User: The target is a HepT-like domain-containing protein from Chloroflexota: MIVQYRILHQQLKAEWVNVRAAAEKAQAAYADIGNYRVDAAALNLQGFYSGIERLFEWIGRQIDGTIPQSTSWHRDLLRQMVLDVPGIRPQVIKEETAKLLDEYLGFRHVVRNLYSWDLNTAKVARLIDLLPQALDKIEVDLDEFGRFLQSAGEVDSED
The starting design is a 65-residue minibinder: VDFSSLSITDLRHLLAMVLRKIPRRAAAVRRSPHHRRDHRRNLRRLARYQRQLPQIRREIRKKAA

Folding the sequences together gives this model.
């Protein structure tokens, strides 16, 4: 199997821009005045986690050679990124980062309805409050993993 | 690559990668005809891995001490 470390690193950097943009839009939407601020924030929080999950899918497919196939694959993929895979790659993210991301994973498929409005509003507020810490921890961890990818790409250079 | 800036964990993963690549690249050298461009490319890549191996091992020894 040929791993394109340099290309993967650039893919992760490019997608990180989209992930940050989604997080910023969620914060901006929640800070705005209007009847739909919670809905707009929720949409962007879901986009935030979808972007992170895309990063993890690329790493799983291109480095690990597999991603989870179970009905719980979303959570299994998040857990896969915490693993140090001996001889293959270090951790992508640390355990504390994964715990924060699990909050966003749990919100990923929440369906809004009239009977759960107050609960969804509280969940969005919590996720917005956690978001600066989550972004900081994810960015630190992805920068560390990116340095590994850069070094692996240089070692594996094709000329 | 500046191996001295990497953690011992990262260095061990790179070592494992290089150790896997050496026999694969050596086999590619044996299979490719001497006068083809891919033969020369395979030789250069093999030589690169062989040079990197002791550099990575040396840095691991430093950090493990």
């Amino acid at each position: 199997m040929i791993v394109q470390y340099r290309i993967l690193h650039q893919q992760l950097k490019a997608e990180w821009v989209n992930v940050r943009a989604a997080a910023e839009k969620a914060q901006a939407a929640y800070a705005d005045i209007g009847n739909y601020r919670v809905d707009a924030a929720a949409l962007n929080l879901q986009g935030f986690y979808s972007g992170i999950e895309r990063l993890f899918e690329w790493i799983g497919r291109q480095i690990d050679g597999t991603i989870p196939q179970s009905t719980s694959w979303h959570r299994d993929l998040l857990r896969q990124m915490v693993l140090d895979v001996p001889g293959i790659r270090p951790q992508v993210i640390k355990e504390e980062t994964a715990k924060l991301l699990d909050e966003y994973l749990g919100f990923r498929h929440v369906v809004r309805n009239l009977y759960s409005w107050d609960l969804n509003t509280a969940k969005v507020a919590r996720l917005i409050d956690l978001l600066p810490q989550a972004l900081d921890k994810i960015e630190v961890d992805l920068d560390e993993f990116g340095r590994f990818l850069q070094s692996a790409g240089e070692v594996d250079s094709e000329d | 690559v500046d191996f001295s800036s990497l953690s011992i964990t990262d260095l061990r993963h790179l070592l494992a990668m290089v150790l896997r690549k050496i026999p694969r690249r050596a086999a590619a050298v044996r299979r490719s005809p001497h006068h083809r461009r891919d033969h020369r490319r395979n030789l250069r890549r093999l030589a690169r891995y062989q040079r990197q191996l002791p550099q990575i091992r040396r840095e691991i020894r430093k950090k493990a001490a």
Where do they meet?

Model: The binder's first helix lies against target Phe148, Ser151, Ala152 and Val155, and a target loop spanning Asp84 to Pro90. Its second helix reaches the target's acidic tail, Asp156 to Asp159. All structures and outcomes here are computed, with no affinity measured.

User: The first trial makes the binder swaps p.Leu6Asn + p.His13Val + p.Ala26Glu + p.His34Gly. Leu6 touches target Ser151, His13 meets target Phe148 and hydrogen-bonds to the Asp84 loop, and the others have no steady partner. What happens?

Model: Predicted binding is stronger, making this the current lead. Asn6 hydrogen-bonds to target Ser151 and the Arg147 backbone, while Val13 nestles against target Ile88, Arg89 and Phe148. Glu26 and Gly34 stay clear. Either new fit could help, but no swap is isolated.

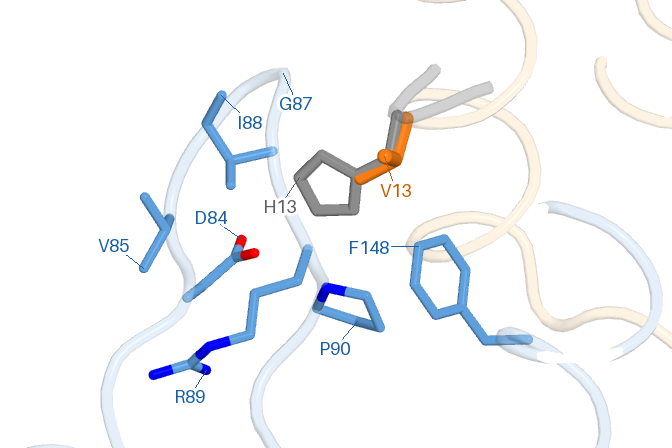
p.His13Val beside target Asp84, Ile88, Arg89 and Phe148, with the old side chain gray, the new orange and the target blue. These views use one predicted model apiece and draw its polar contacts as dashes; the discussion ignores those that don't recur across predictions.

User: What about p.Asn6Ile + p.Val18Met? Asn6 has those hydrogen bonds, and Val18 rests on target Val155.

Model: Predicted affinity falls. Met18 keeps that contact, but Ile6 only grazes target Ser151. Its side chain cannot hydrogen-bond, which may explain the loss.

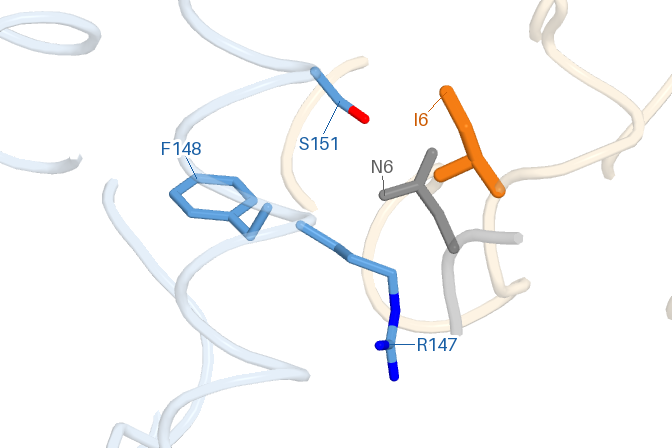
p.Asn6Ile near target Arg147, Phe148 and Ser151.

User: And p.Arg48Gln? In the second helix, Arg48 hydrogen-bonds to the backbone of target Glu154 and Ser157.

Model: The modelled interface deteriorates sharply, leaving no reliable placement. Shorter, neutral glutamine probably lacks the reach and charge for this acidic stretch.

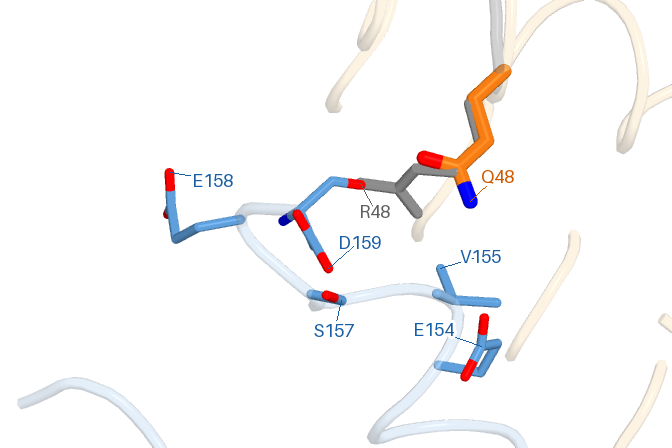
p.Arg48Gln, overlaid on the earlier pose, near target Glu154 and Ser157.

User: How does p.Gln52Val fare? Gln52 just brushes target Glu154 and Val155.

Model: Predicted binding is far weaker, and the pose becomes uncertain. Such light contacts don't explain it. Valine, branched close to the backbone, may suit the helix poorly.

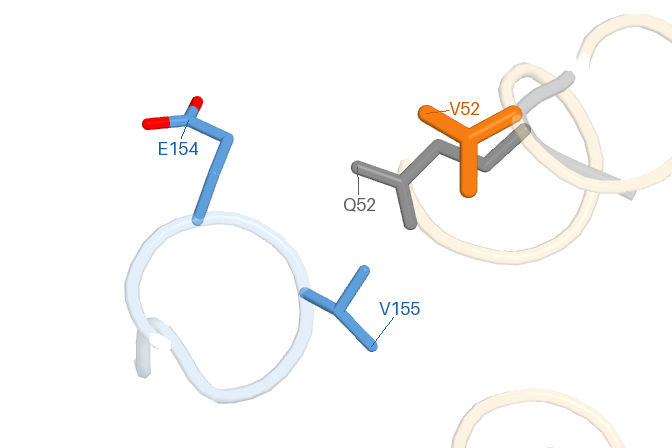
p.Gln52Val, overlaid on the earlier pose, near target Glu154 and Val155.

User: Next is p.Asn6Phe + p.Tyr49Thr. Asn6 bonds to target Arg147 and Ser151, while Tyr49 skims target Val155 and Ser157.

Model: Predicted affinity drops steeply, with no dependable pose. Phenylalanine cannot make asparagine's side-chain bonds, and threonine has less reach than tyrosine. Either could be responsible.

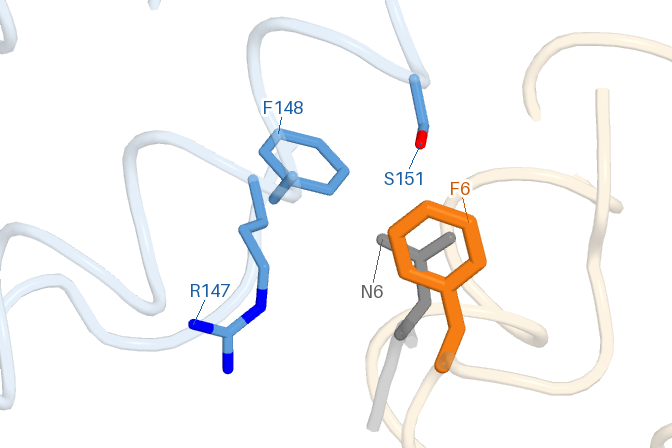
p.Asn6Phe near target Arg147, Phe148 and Ser151.

User: What does p.Met17Tyr do? In the first helix, Met17 sits against target Tyr5, Ala152 and Val155.

Model: The modelled interface deteriorates badly, and the binder's position is unclear. This hydrophobic recess probably fits slim, flexible methionine better than a rigid ring.

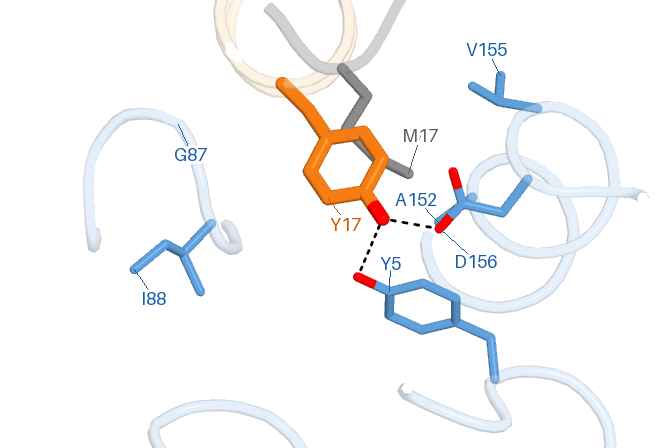
p.Met17Tyr among target Tyr5, Ala152 and Val155.

User: And p.Ser5Val + p.Lys62Ala? Ser5, in the opening loop, grazes target Arg147, and Lys62 has no lasting target contact.

Model: Predicted affinity increases, so both swaps enter the current lead. Val5 leans on target Arg147 and hydrogen-bonds to it through its own backbone, while Ala62 stays clear. A better-seated loop is plausible, though neither swap is tested alone.

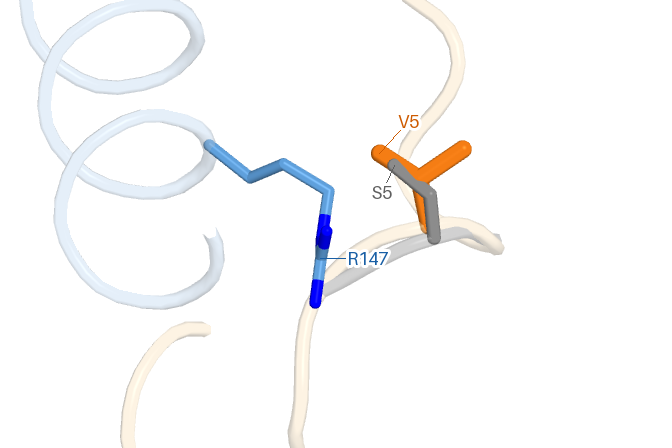
p.Ser5Val beside target Arg147.

User: What about p.Asn6Gly + p.Leu14Met? Asn6 bonds to target Arg147 and Ser151, and Leu14 covers target Phe148, Ser151 and Ala152.

Model: Predicted binding is much weaker. Gly6 loses hold of the target, as does binder Val5. Met14 touches target Ser151 and Val155 but leaves Phe148 and Ala152. A looser loop and poorer packing may both contribute.

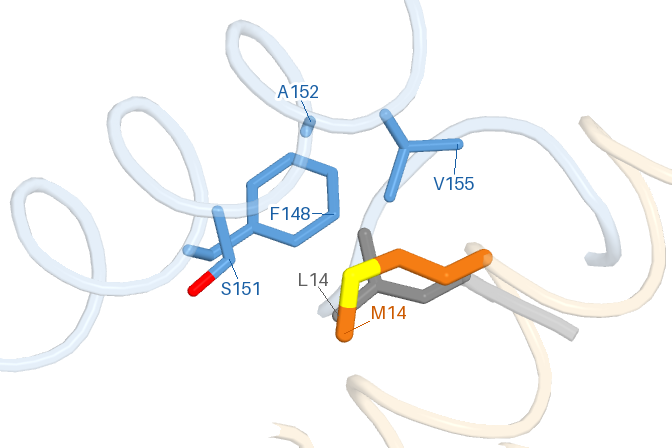
p.Leu14Met near target Phe148, Ser151, Ala152 and Val155.

User: Then p.Val18Pro + p.Lys21Tyr? Val18 touches target Val155, and Lys21 forms a salt bridge with target Asp156.

Model: Predicted affinity decreases greatly, and no trustworthy pose emerges. Mid-helix proline tends to break backbone hydrogen bonding, and tyrosine removes the positive charge, so both are suspects.

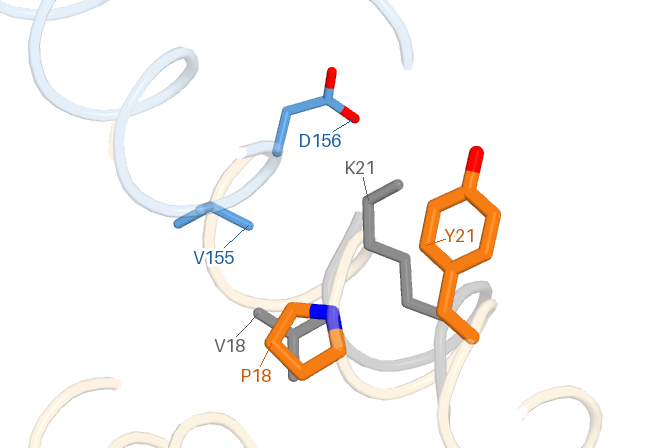
p.Val18Pro + p.Lys21Tyr, overlaid on the earlier pose, near target Val155 and Asp156.

User: Consider p.Ser7Met + p.Val13Ser + p.Ala16Leu + p.Arg45Glu. Ser7 and Ala16 brush target Glu144 and Gly87 respectively. Val13 meets target Ile88, Arg89 and Phe148, and Arg45 pairs with target Glu158.

Model: The modelled interface deteriorates severely, with the placement unresolved. Glu45 would face a like charge and Ser13 offers less hydrophobic surface, but the four effects cannot be separated.

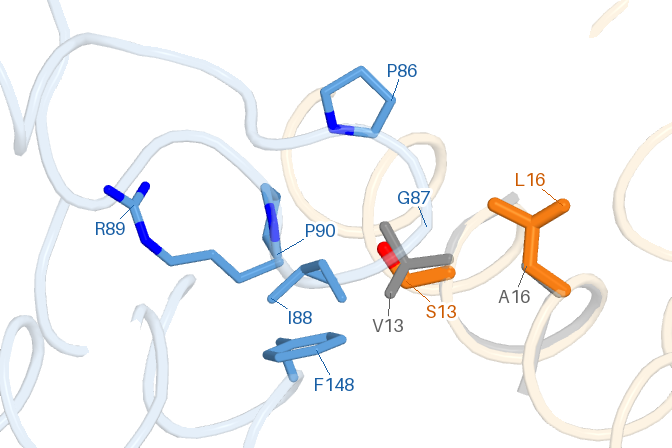
p.Val13Ser + p.Ala16Leu, overlaid on the earlier pose, near target Gly87, Ile88 and Phe148.

User: And p.Met17Leu + p.Arg45Ala? Met17 lies by target Tyr5, Ala152 and Val155, and Arg45 bridges to target Glu158.

Model: Predicted binding is far weaker, without a credible pose. Leucine is hydrophobic too, but its branching may misfit the recess, and alanine cannot form the salt bridge.

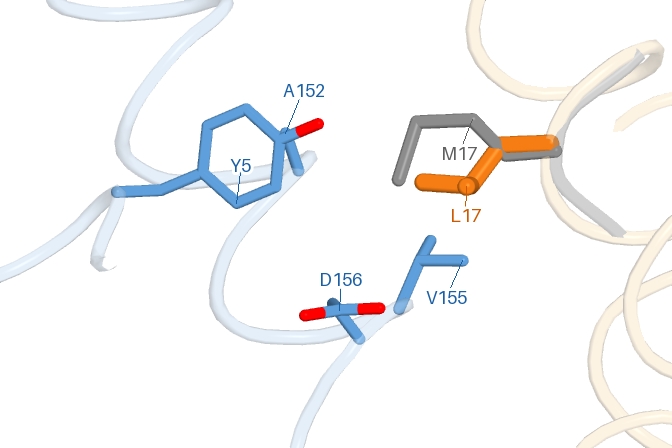
p.Met17Leu among target Tyr5, Ala152 and Val155.

User: How about p.Asn6Asp + p.Leu14His? Asn6 bonds to target Arg147 and Ser151, while Leu14 rests on target Phe148, Ser151 and Ala152.

Model: Predicted affinity falls a long way, and the pose is unreliable. Aspartate keeps asparagine's shape but cannot donate a side-chain hydrogen bond. Histidine brings polarity to a largely hydrophobic patch. Either may hurt.

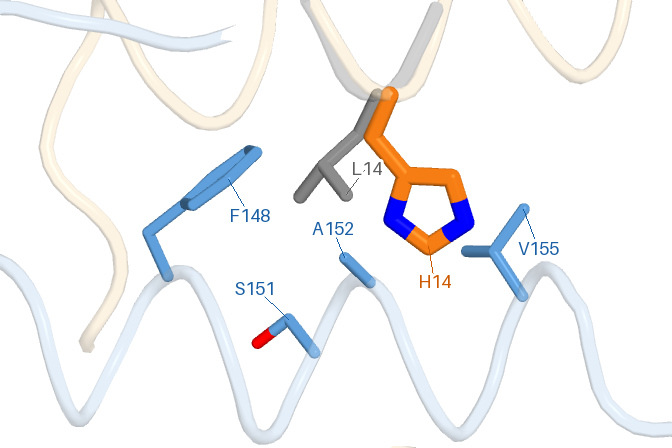
p.Leu14His, overlaid on the earlier pose, near target Phe148, Ser151 and Ala152.

User: What of p.Leu14Gln + p.Met17Ile? Leu14 covers that same patch, and Met17 adjoins it at target Tyr5, Ala152 and Val155.

Model: The modelled interface deteriorates markedly, and the binder finds no clear seat. Polar glutamine and shorter, branched isoleucine may together spoil the central packing.

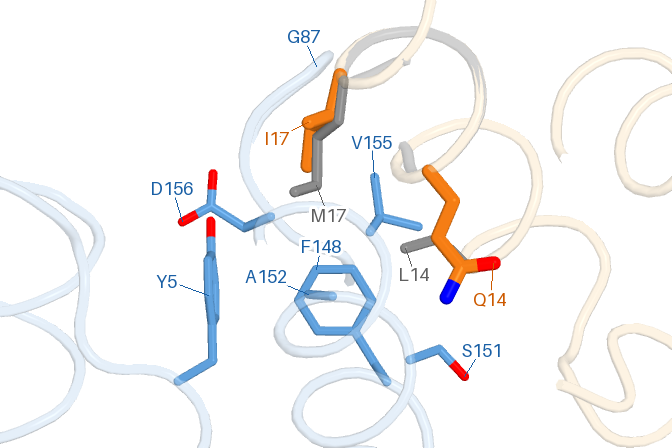
p.Leu14Gln + p.Met17Ile, overlaid on the earlier pose, near target Tyr5, Phe148 and Val155.

User: And p.Arg20Asn + p.Lys21Arg? Arg20 hydrogen-bonds to the backbone of target Gly87, and Lys21 pairs with target Asp156.

Model: Predicted affinity decreases sharply, leaving the pose in doubt. Asparagine may be too short to reach the target loop. Arginine preserves lysine's charge but changes its shape, so it cannot be cleared.

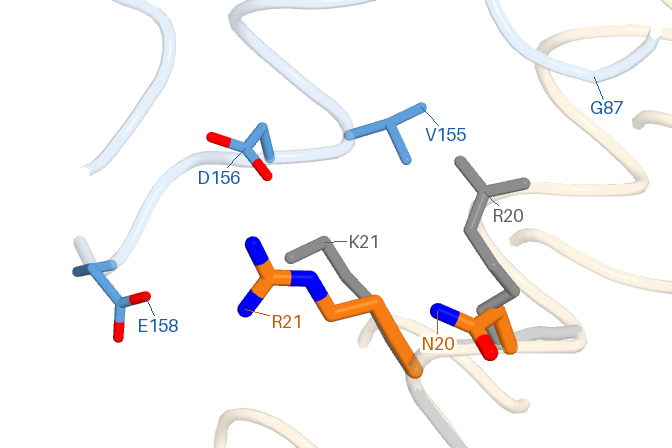
p.Arg20Asn + p.Lys21Arg, overlaid on the earlier pose, near target Gly87 and Asp156.

User: What does p.Asp10Ala do? Asp10 touches target Phe148 and lies close to target Glu144.

Model: Predicted affinity rises greatly, and this becomes the current lead. Ala10 tucks against target Pro90 and Phe148, and binder Asn6 moves its backbone-directed bond from target Arg147 to Phe148. The likely gain is relief from repulsion by Glu144, with a small nonpolar group suiting this spot.

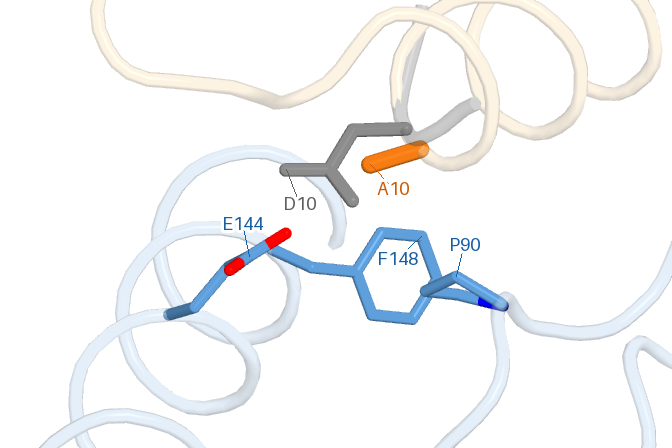
p.Asp10Ala near target Pro90, Glu144 and Phe148.

User: Next is p.Ala10Trp + p.Met17Phe + p.Lys21Arg + p.Arg45Val. Ala10 meets target Pro90 and Phe148, and Met17 occupies its recess. Lys21 and Arg45 pair with target Asp156 and Glu158 respectively.

Model: Predicted binding is much weaker, with no convincing placement. The rings may crowd close-fitting sites, and Val45 cannot form a salt bridge. No single swap can be blamed.

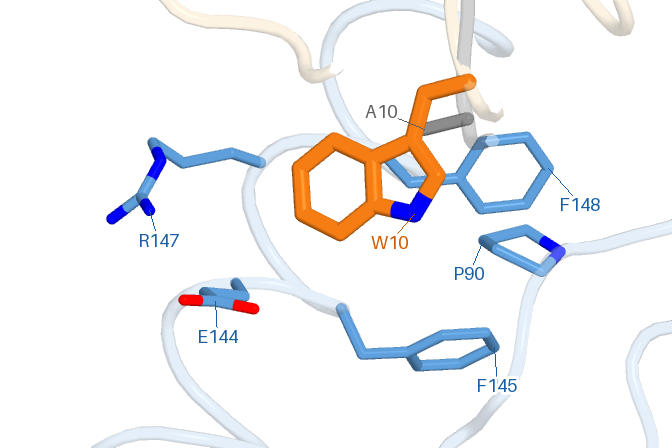
p.Ala10Trp near target Pro90, Glu144 and Phe148.

User: And p.Thr9Pro + p.Gln52Leu? Thr9 rests on target Asp84 and Pro90, while Gln52 skims target Glu154 and Val155.

Model: The modelled interface improves, and the current lead takes both swaps. Pro9 only brushes threonine's partners and Leu52 has no steady partner, though binder Tyr49 gains a bond to the target Ser157 backbone. The contacts explain little. Proline may suit the start of a helix, and leucine favors helices more than the valine tried earlier.

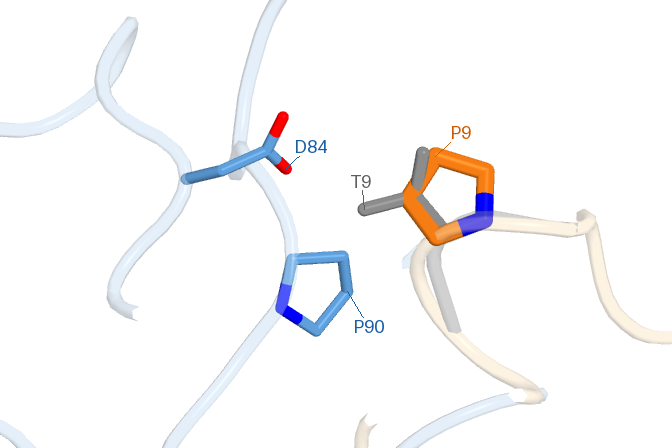
p.Thr9Pro beside target Asp84 and Pro90.

User: What about p.Ala10Asp + p.Val13His, which restores two starting residues? Ala10 touches target Pro90 and Phe148, and Val13 touches target Ile88, Arg89 and Phe148.

Model: Predicted affinity decreases. His13 regains hydrogen bonds to target Asp84 and the Arg89 backbone, but Asp10 again sits near target Glu144. That repulsion fits the earlier single swap, while histidine's own effect remains unknown.

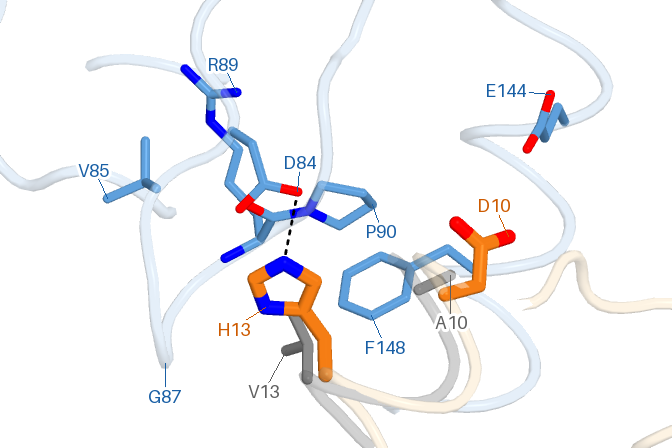
p.Ala10Asp + p.Val13His near target Asp84, Arg89, Glu144 and Phe148.

User: And p.Val1Arg + p.Arg45Asn? Val1 lies on target Ser151 and Glu154, and Arg45 forms salt bridges with target Glu158 and Asp159.

Model: Predicted binding is far weaker, and the binder shifts position. Arg1 merely grazes target Arg79, Asn45 has no steady partner, and binder Tyr49 leaves target Val155. Losing the grip on the acidic tail is a plausible cause, though Arg1 may contribute.

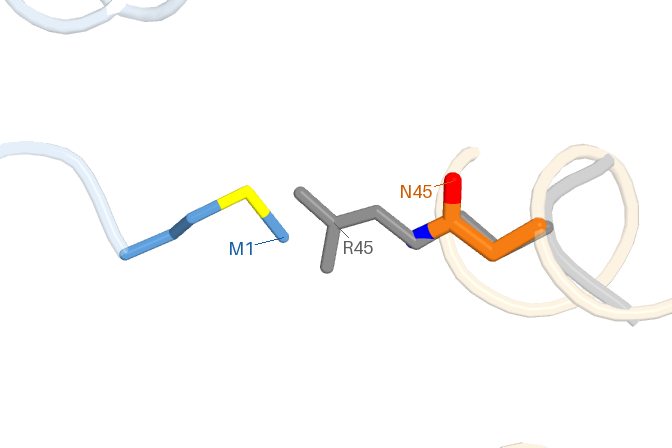
p.Arg45Asn, with the earlier binder overlaid on the new pose, near target Met1.

User: Which design is best overall?

Model: The current lead, which has a confidently modelled interface and far stronger predicted binding than the start. It carries p.Ser5Val + p.Leu6Asn + p.Thr9Pro + p.Asp10Ala + p.His13Val + p.Ala26Glu + p.His34Gly + p.Gln52Leu + p.Lys62Ala.
Its sequence is: VDFSVNSIPALRVLLAMVLRKIPRREAAVRRSPGHRRDHRRNLRRLARYQRLLPQIRREIRAKAA

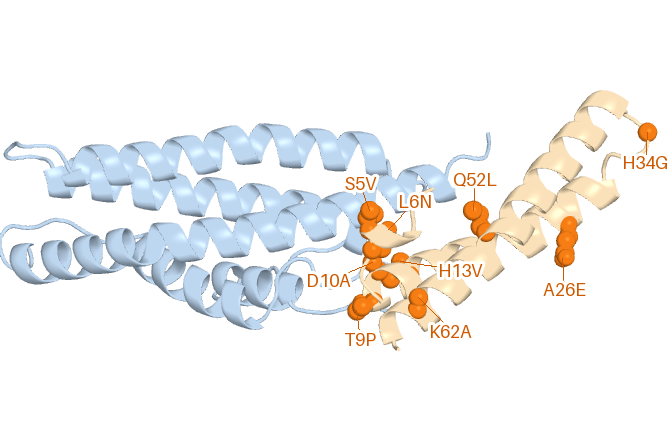
The final complex, with the target pale blue, the binder pale orange and side chains that differ from the start as orange spheres.

User: So what does this target want from a binder?

Model: The predictions favor a closely fitted hydrophobic face on the first helix. That means small Ala10 against target Pro90 and Phe148, Val13 by target Ile88, Leu14 over target Phe148 and Ala152, and flexible Met17 between target Tyr5 and Val155.

Around it, they favor Val5 against target Arg147, a hydrogen-bonding Asn6 at target Ser151, and Arg20 reaching the target Gly87 backbone. Long, positive side chains at binder positions 21, 45 and 48 suit the acidic tail.

The clearest things to avoid, each isolated by a single swap, are aspartate at binder position 10, tyrosine at 17, glutamine at 48 and valine at 52. Combined swaps also argue, less directly, against replacing Asn6, Leu14 or Arg45, or putting proline in the middle of the first helix.